# Editing a nanobody against adenylate cyclase

The target is adenylate cyclase from Desulfovibrionaceae, possibly a single domain of it.

Target sequence: MPMETELKYLGVNLDDVRHRLQALGADFQGKRFESNIVFDDEQRSLKGRGILVRLRDDGRRILTLKRPPAGPVPEGVKAWDEHETRIDDPGVIETLLGTLGYAPAFSYEKVREEWILEGCHICLDQMPFGDFLEIEGDPLAIPVAASALGVKSCEASTKNYHQLNREHREAVGLEPRESFVFDSDKKKALLAQLSKASESGQIPHRS

Starting nanobody, numbered sequentially along the chain: QVQLQESGGGLVQAGGSLRLSCAASGNISRSVFYGWYRQAPGKEREFVAAIFRGVPDLYADSVKGRFTISRDNAKNTVYLQMNSLKPEDTAVYYCASRLVQYWGQGTQVTVSS

Computed backbone of the complex, before any changes:
């Protein structure tokens, strides 16, 4: 794989970006509400070993295991030992993990709208604490894509959303909290919007 | 699969002009993006200009006002008109499409003082 980089842009207007993506003829991939539950024991033993166990619901039900790679990782390559599978019944998975001593440790939510623009992966992310644009692609392509999407002047960051959540909570005087979820009314509104778009065929199911 | 072929490079005096051409083949003629990048000896490849469908053309600050990108859809060719050339414009110029997924072989531009 060629070397790829991801950059987040802050303070963006997602509606403006979407309009530009449409005008550029970018390939719409889908828009989904993601509900994520991360499992661990009370001592956070999995986190301490670099292991993530996550149950995701984004219209698909996905069990994810991420763990450190077994061997050395080449420079410039992101390498996690990542395994995913679709599941029919999350209740069975929760019971299995509970029997093994793991329970929900924290949860997070987002609305992710994905596009492909000439090989760059573009994500329009609505987070409980703000709106973000992610551009993933060749380092030579990202600035050009950012310019085309009108976000060249916006602040760029390499931080993950967990770091950005922590910084947001500190900046507005809230207690630290690992979980970031939408409030009830906002979540209801977002789910209703996504359901309406799915009925019109704007968010096709991938077979 | 995409093939890009640059032409039009050469030696030119400072203050002169050159026009580079990039002929595209295969199915890339419907690409949203065509761009020019350049690489001077000992330097990293850098952005010069891009033409997009549906948004204004983009230019690096160092060439704005001097270079003009254009496209002839009938010939599936992208051009870079370079005016008021300076010695610091000396580089190998590369045509790119699909946001740098595809590159041409490059054409040398040398600007003498």
């Amino acid at each position: 794989m060629p070397m790829e980089t991801e950059l987040k842009y802050l303070g963006v207007n997602l509606d403006d970006v979407r309009h530009r993506l449409q005008a550029l003829g970018a390939d719409f991939q889908g828009k989904r509400f993601e509900s994520n539950i991360v499992f661990d024991d009370e001592q956070r033993s999995l986190k301490g070993r670099g292991i993530l166990v996550r149950l995701r619901d984004d219209g698909r039900r996905i069990l994810t295991l991420k763990r450190p790679p077994a061997g050395p990782v080449p420079e410039g390559v992101k390498a996690w030992d990542e395994h995913e599978t679709r599941i029919d019944d999350p209740g069975v998975i929760e019971t299995l993990l509970g029997t093994l001593g793991y329970a929900p440790a924290f949860s997070y939510e987002k609305v992710r709208e994905e596009w492909i623009l000439e090989g760059c992966h573009i994500c329009l992310d609505q987070m409980p604490f703000g709106d973000f644009l992610e551009i993933e692609g060749d380092p030579l392509a990202i600035p050009v894509a950012a310019s085309a999407l009108g976000v060249k002047s916006c602040e760029a960051s390499t931080k993950n959303y967990h770091q950005l959540n922590r910084e947001h909570r500190e900046a507005v005087g809230l207690e630290p909290r690992e979980s970031f979820v939408f409030d009830s009314d906002k979540k209801k509104a977002l789910l209703a919007q996504l359901s309406k778009a799915s009925e019109s065929g704007q968010i096709p199911h991938r077979s | 699969q995409v093939q890009l072929q640059e032409s039009g490079g050469g030696l030119v005096q400072a203050g002169g002009s050159l026009r580079l051409s990039c002929a595209a083949s295969g199915n890339i003629s419907r690409s949203v993006f065509y761009g020019w990048y350049r690489q001077a000896p000992g330097k990293e490849r850098e952005f010069v200009a891009a033409i997009f469908r549906g948004v204004p053309d983009l230019y690096a600050d160092s060439v704005k006002g001097r270079f003009t990108i254009s496209r002839d859809n009938a010939k599936n060719t992208v051009y870079l008109q370079m005016n008021s050339l300076k010695p610091e414009d000396t580089a190998v110029y590369y045509c790119a499409s699909r946001l740098v997924q595809y590159w041409g072989q490059g054409t040398q531009v040398t600007v003498s003082s």

All structures and binding effects described here are computed predictions, and none has been measured.

## Step 1: L99N

In the binder's CDR3 loop, Leu99 packs against the target's Leu117, Glu118, Cys120 and Val144. What does L99N do?

The variant is predicted to bind far more weakly, and the edit is dropped. With no reliable pose, its contacts are unknown, but a polar amide probably suits this largely nonpolar patch poorly.

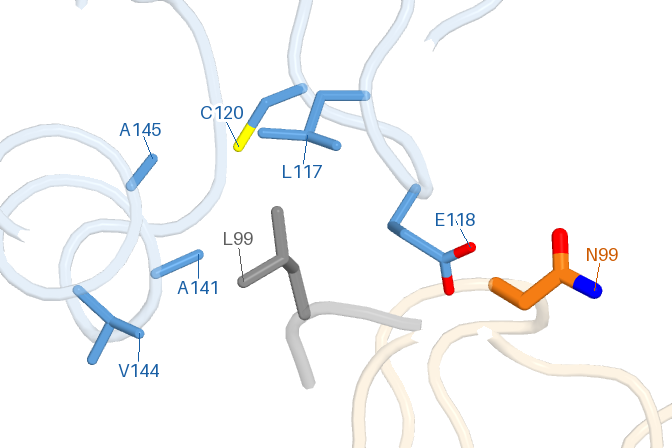
L99N, laid onto the earlier design's pose near Leu117, Cys120 and Val144, with the old side chain gray, the new one orange and target residues blue. Here and below, any dashes link polar atoms that lie close in one sampled model; the description keeps to bonds found in a majority of the models.

## Step 2: S31K

The binder's Ser31, in CDR1, hydrogen-bonds to the target's Glu118. How does S31K fare?

It ranks lower, so serine stays. The model cannot place this variant with confidence. Although lysine complements glutamate's charge, it may be too long to reproduce serine's close hydrogen bond.

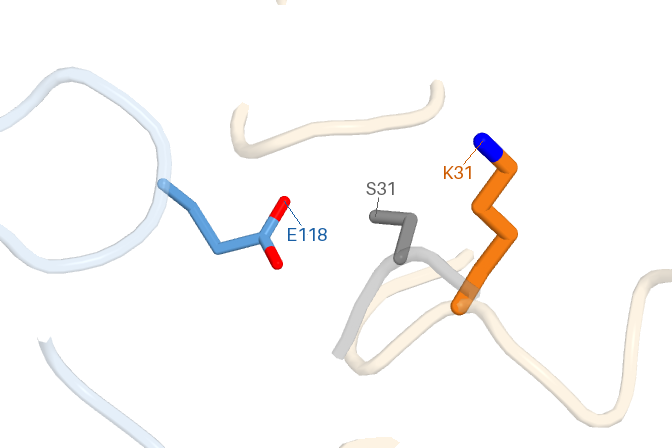
S31K beside the target's Glu118.

## Step 3: L99Y

What if L99Y puts an aromatic ring where the binder's leucine meets the target's Leu117, Glu118, Cys120 and Val144?

Predicted affinity is much lower, and leucine remains. No dependable pose emerges. Tyrosine may be too bulky and rigid for the space leucine fills.

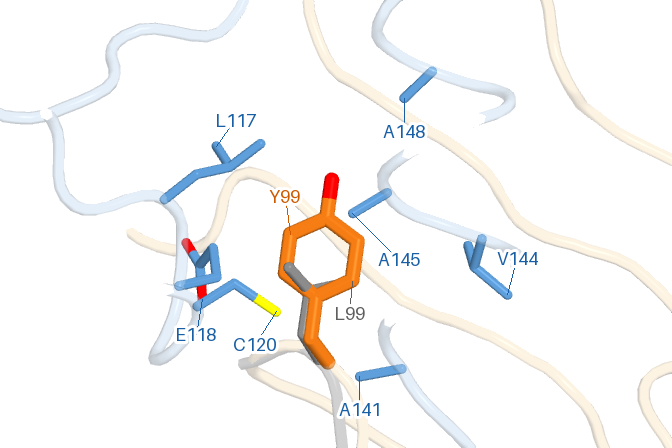
L99Y among the target's Leu117, Cys120, Val144 and Ala148.

## Step 4: L99A

L99A shortens the same binder leucine, which lies against the target's Leu117, Glu118, Cys120 and Val144. What follows?

By the model, this variant is far less likely to bind, and it is set aside. Its placement is uncertain. Alanine is nonpolar but presumably leaves the patch underfilled, suggesting that size matters alongside chemistry.

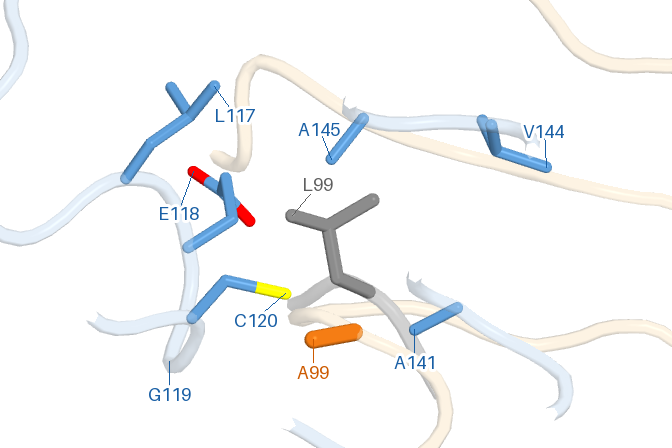
L99A near the target's Leu117, Cys120 and Val144.

## Step 5: R98K

The binder's Arg98, in CDR3, has a backbone hydrogen bond with the target's Glu118. What is the effect of R98K, which keeps the positive charge?

The variant is predicted to bind more tightly and becomes the working design. Lys98 only grazes Glu118, and the binder's Leu99 loses contact with the target's Val144, so the contacts do not explain the gain.

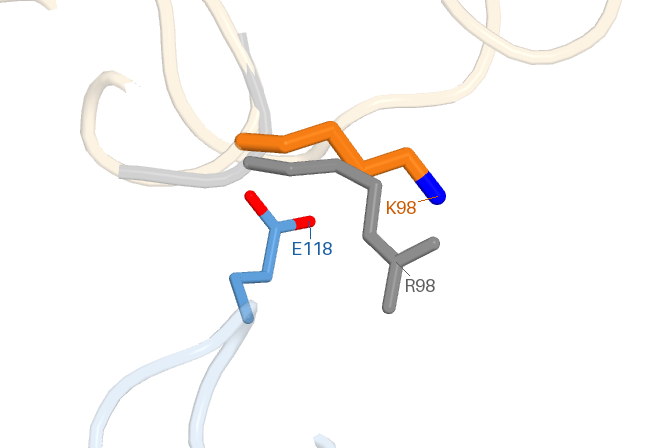
R98K next to the target's Glu118.

## Step 6: F52W and K98V

In the binder, CDR2's Phe52 rests on the target's Leu24, Val144 and Ala148, while Lys98 lightly brushes Glu118. How do F52W and K98V perform together?

The pair ranks far lower, and neither edit is kept. No trustworthy pose is found. Tryptophan might crowd the helical surface, or branched valine might distort CDR3, but their effects cannot be separated.

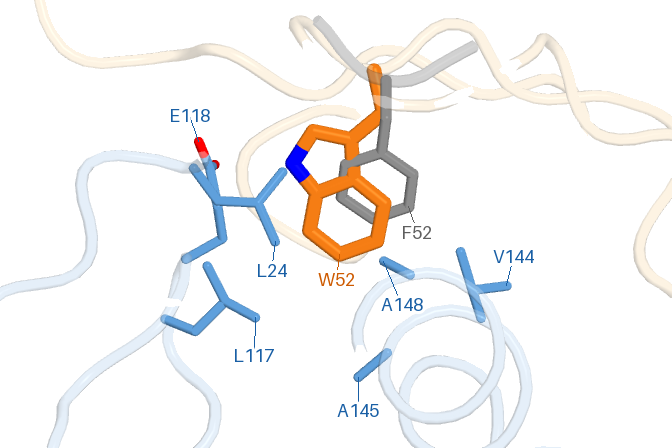
F52W with the target's Leu24, Val144 and Ala148.

## Step 7: L58Q

The binder's Leu58, in CDR2, lies against the target's Ser147. What happens with L58Q?

Predicted affinity is about the same, so the working design keeps leucine. Gln58 hydrogen-bonds to the target's Ser147 and the backbone of Val144. Elsewhere, the binder's Val55, Lys98 and Leu99 gain packing on the target's Ala148, Glu118 and Ala141, respectively. The new hydrogen bonds may merely repay the cost of taking an amide out of water.

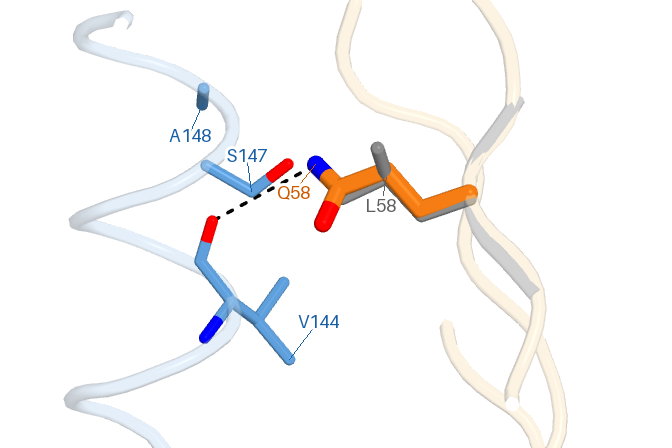
L58Q near the target's Val144, Ser147 and Ala148.

## Step 8: V100N

Val100, in the binder's CDR3, packs against the target's Asp138, Leu140 and Ala141. What does V100N bring?

The predicted effect is positive, and Asn100 joins Lys98 in the working design. It hydrogen-bonds to Asp138 and packs on both Asp138 and Ala141. The binder's Lys98 now lies against the target's Glu118 and forms a backbone-to-backbone hydrogen bond with Gly119. The binder's Val55 reaches the target's Ala148, while its Trp103 leaves Leu140. The likely advantage is that asparagine, close to valine in size, gives the acidic Asp138 a hydrogen-bond donor.

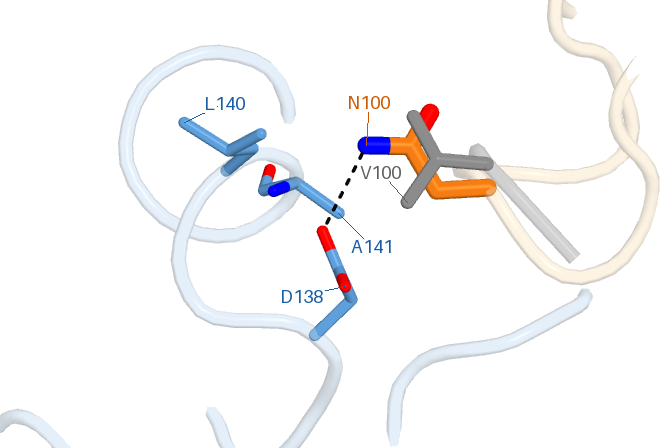
V100N with the target's Asp138, Leu140 and Ala141.

## Step 9: K98R and N100A

The binder's Lys98 contacts the target's Glu118 and Gly119, and its Asn100 engages Asp138 and Ala141. Where does combining K98R with N100A lead?

Binding is predicted to be much weaker, and both edits are discarded. The pose is unresolved. Arginine ranked below lysine earlier, and alanine's side chain cannot hydrogen-bond, so either or both could contribute.

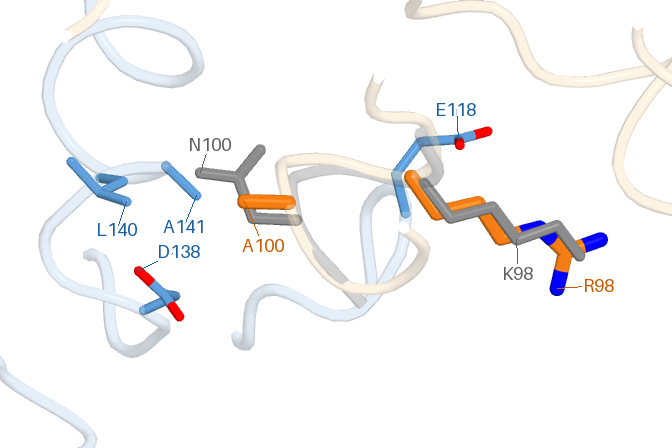
K98R and N100A near the target's Glu118, Asp138 and Ala141.

## Step 10: N100G

N100G removes the binder side chain that hydrogen-bonds to the target's Asp138 and touches Ala141. How does the design respond?

It ranks far lower, so asparagine stays. The model settles on no clear pose. Glycine offers neither valine's packing nor asparagine's side-chain hydrogen bond, and it may also loosen the loop.

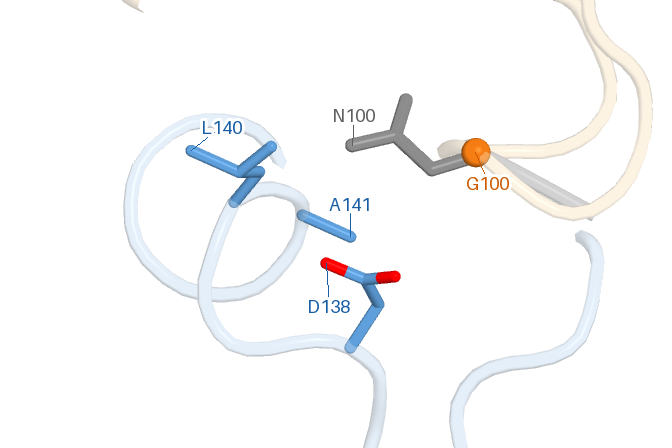
N100G near the target's Asp138, Leu140 and Ala141.

## Step 11: L99G and N100G

The binder's Leu99 now touches the target's Leu117, Cys120 and Ala141, while Asn100 meets Asp138 and Ala141. What comes of L99G with N100G?

The predicted effect is strongly negative, and the working design stands. No reliable placement is found. N100G alone already ranked far lower, so the share due to L99G is unclear.

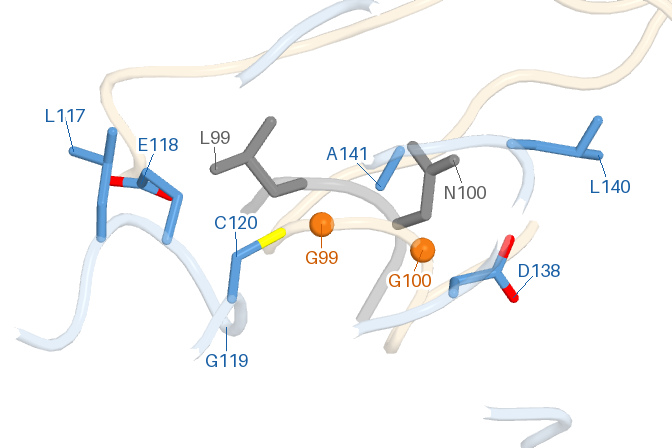
L99G and N100G with the target's Leu117, Cys120, Asp138 and Ala141.

## Step 12: V32I and F33N

In the binder's CDR1, Val32 packs against the target's Glu118 and shares a backbone hydrogen bond with it, while Phe33 rests on Val144. What do V32I and F33N do together?

The model finds this variant more likely to bind, and both edits enter the working design. Ile32 keeps the Glu118 contacts and also reaches the target's Leu24, whereas Asn33 only skims Glu118 and Val144. The binder's Ala50 and Leu58 gain contact with Val144, and its Phe52 with the target's Leu117. The binder's Tyr37 loses its hydrogen bond to the backbone of the target's Leu140. Isoleucine's extra reach may help, or removing the ring may let CDR2 settle closer, but neither edit can be credited alone.

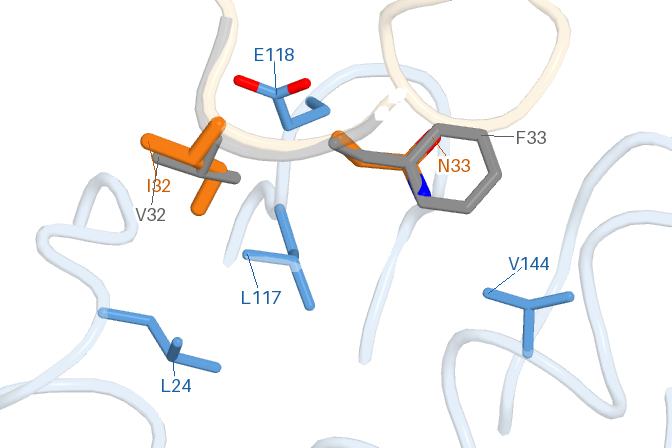
V32I and F33N near the target's Leu24, Glu118 and Val144.

## Step 13: Q101K

The binder's Gln101, in CDR3, lies against the target's Gly119. How does Q101K compare?

The rank is essentially unchanged, and glutamine is retained. Lys101 also packs on Gly119, while the binder's Leu58 loses contact with the target's Ser147. Either long side chain can apparently supply this packing, and the added charge has no evident partner.

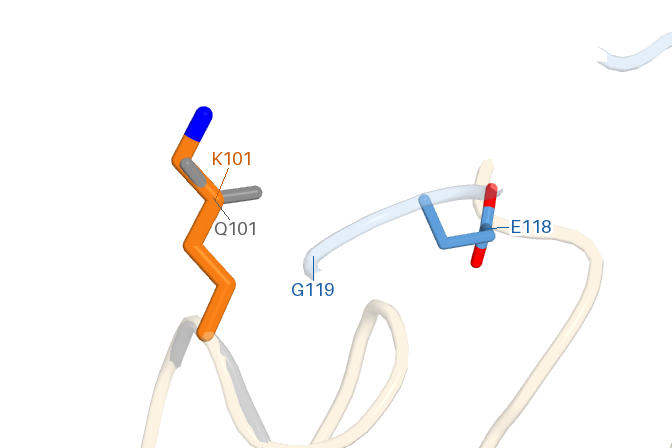
Q101K beside the target's Glu118 and Gly119.

## Step 14: R53H and L99D

The binder's Arg53, in CDR2, makes only glancing contact with the target's Leu24. Its Leu99 now nestles among the target's Leu117, Glu118, Cys120, Ala141, Val144 and Ala145. What results from R53H with L99D?

Predicted affinity is far lower, and neither edit is carried forward. The pose is uncertain. Aspartate is the likelier cause, since it would bury a negative charge beside Glu118, but histidine's effect is not isolated.

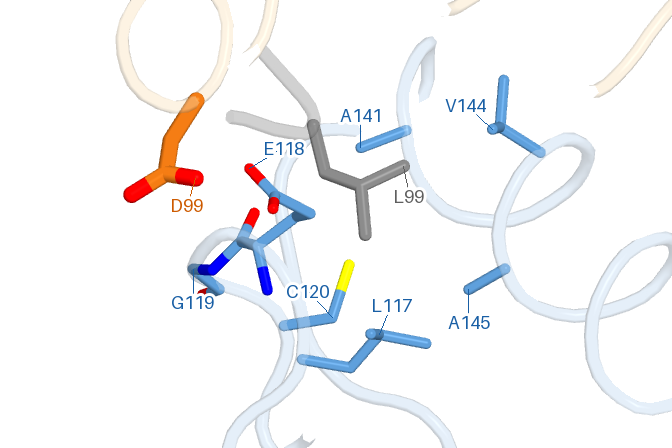
L99D among the target's Leu117, Glu118, Cys120 and Val144.

## Step 15: N100Y

The binder's Asn100 hydrogen-bonds to the target's Asp138 and packs on Ala141. How does N100Y affect the design?

The variant is predicted to bind much more weakly, so Asn100 remains. The model gives no convincing pose. Tyrosine can donate a hydrogen bond, but its ring probably overfills a site that accommodates valine or asparagine.

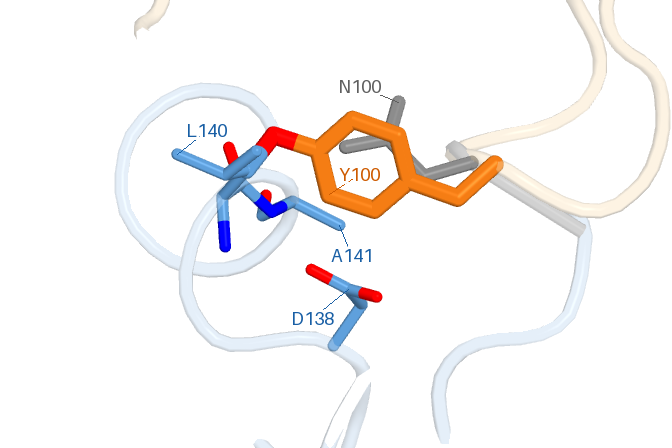
N100Y near the target's Asp138, Leu140 and Ala141.

## Step 16: A50I

Ala50, in the binder's CDR2, touches the target's Val144. What does the larger side chain of A50I do?

By the model, binding becomes far less likely, and alanine is kept. The variant cannot be placed reliably. Isoleucine may lack room between the nanobody's body and the target's helix.

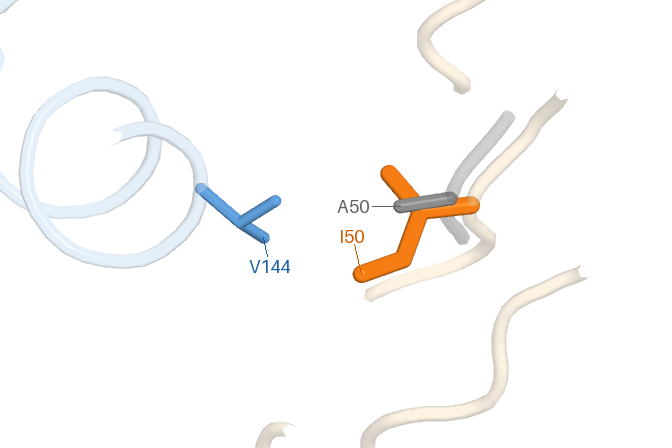
A50I against the target's Val144.

## The resulting design

The best design overall comes from step 12 and carries V32I, F33N, R98K and V100N. It ranks far higher than the start, although confidence in its predicted interface is only moderate.

Final sequence: QVQLQESGGGLVQAGGSLRLSCAASGNISRSINYGWYRQAPGKEREFVAAIFRGVPDLYADSVKGRFTISRDNAKNTVYLQMNSLKPEDTAVYYCASKLNQYWGQGTQVTVSS

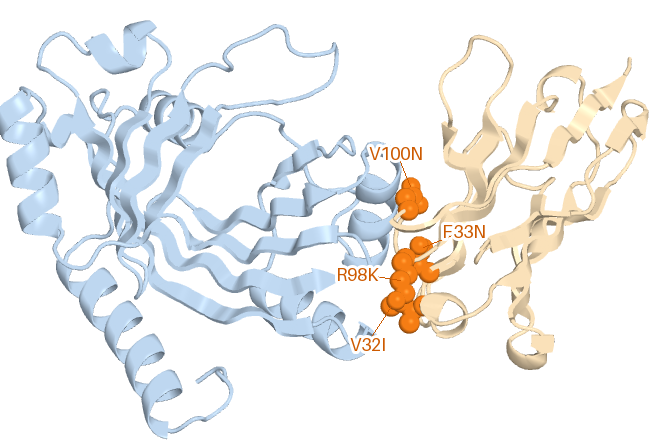
The final complex, with the target pale blue, the binder pale orange and side chains that differ from the start as orange spheres.

## What this target wants from a binder

The predictions favor well-fitted nonpolar side chains against the target's helix around Val144 and the neighboring Leu24, Leu117 and Cys120. Leucine at binder position 99 is central, with smaller, polar and aromatic replacements all ranking far lower. The binder's Ile32, Phe52 and small Ala50 extend this packing, and its framework residues Tyr37, Arg45 and Phe47 cover the target's Leu140 and Val144.

At the target's acidic residues, the predictions favor compact hydrogen-bond donors: the binder's Ser31 for Glu118 and Asn100 for Asp138. Lysine is preferred to arginine at binder position 98, and Ile32 with Asn33 is supported only as a pair. Binder position 58 tolerates leucine or glutamine, and position 101 glutamine or lysine.

The modelled results argue against losing the binder's Leu99, placing lysine at 31, adding bulk at 50, or choosing glycine or tyrosine at 100.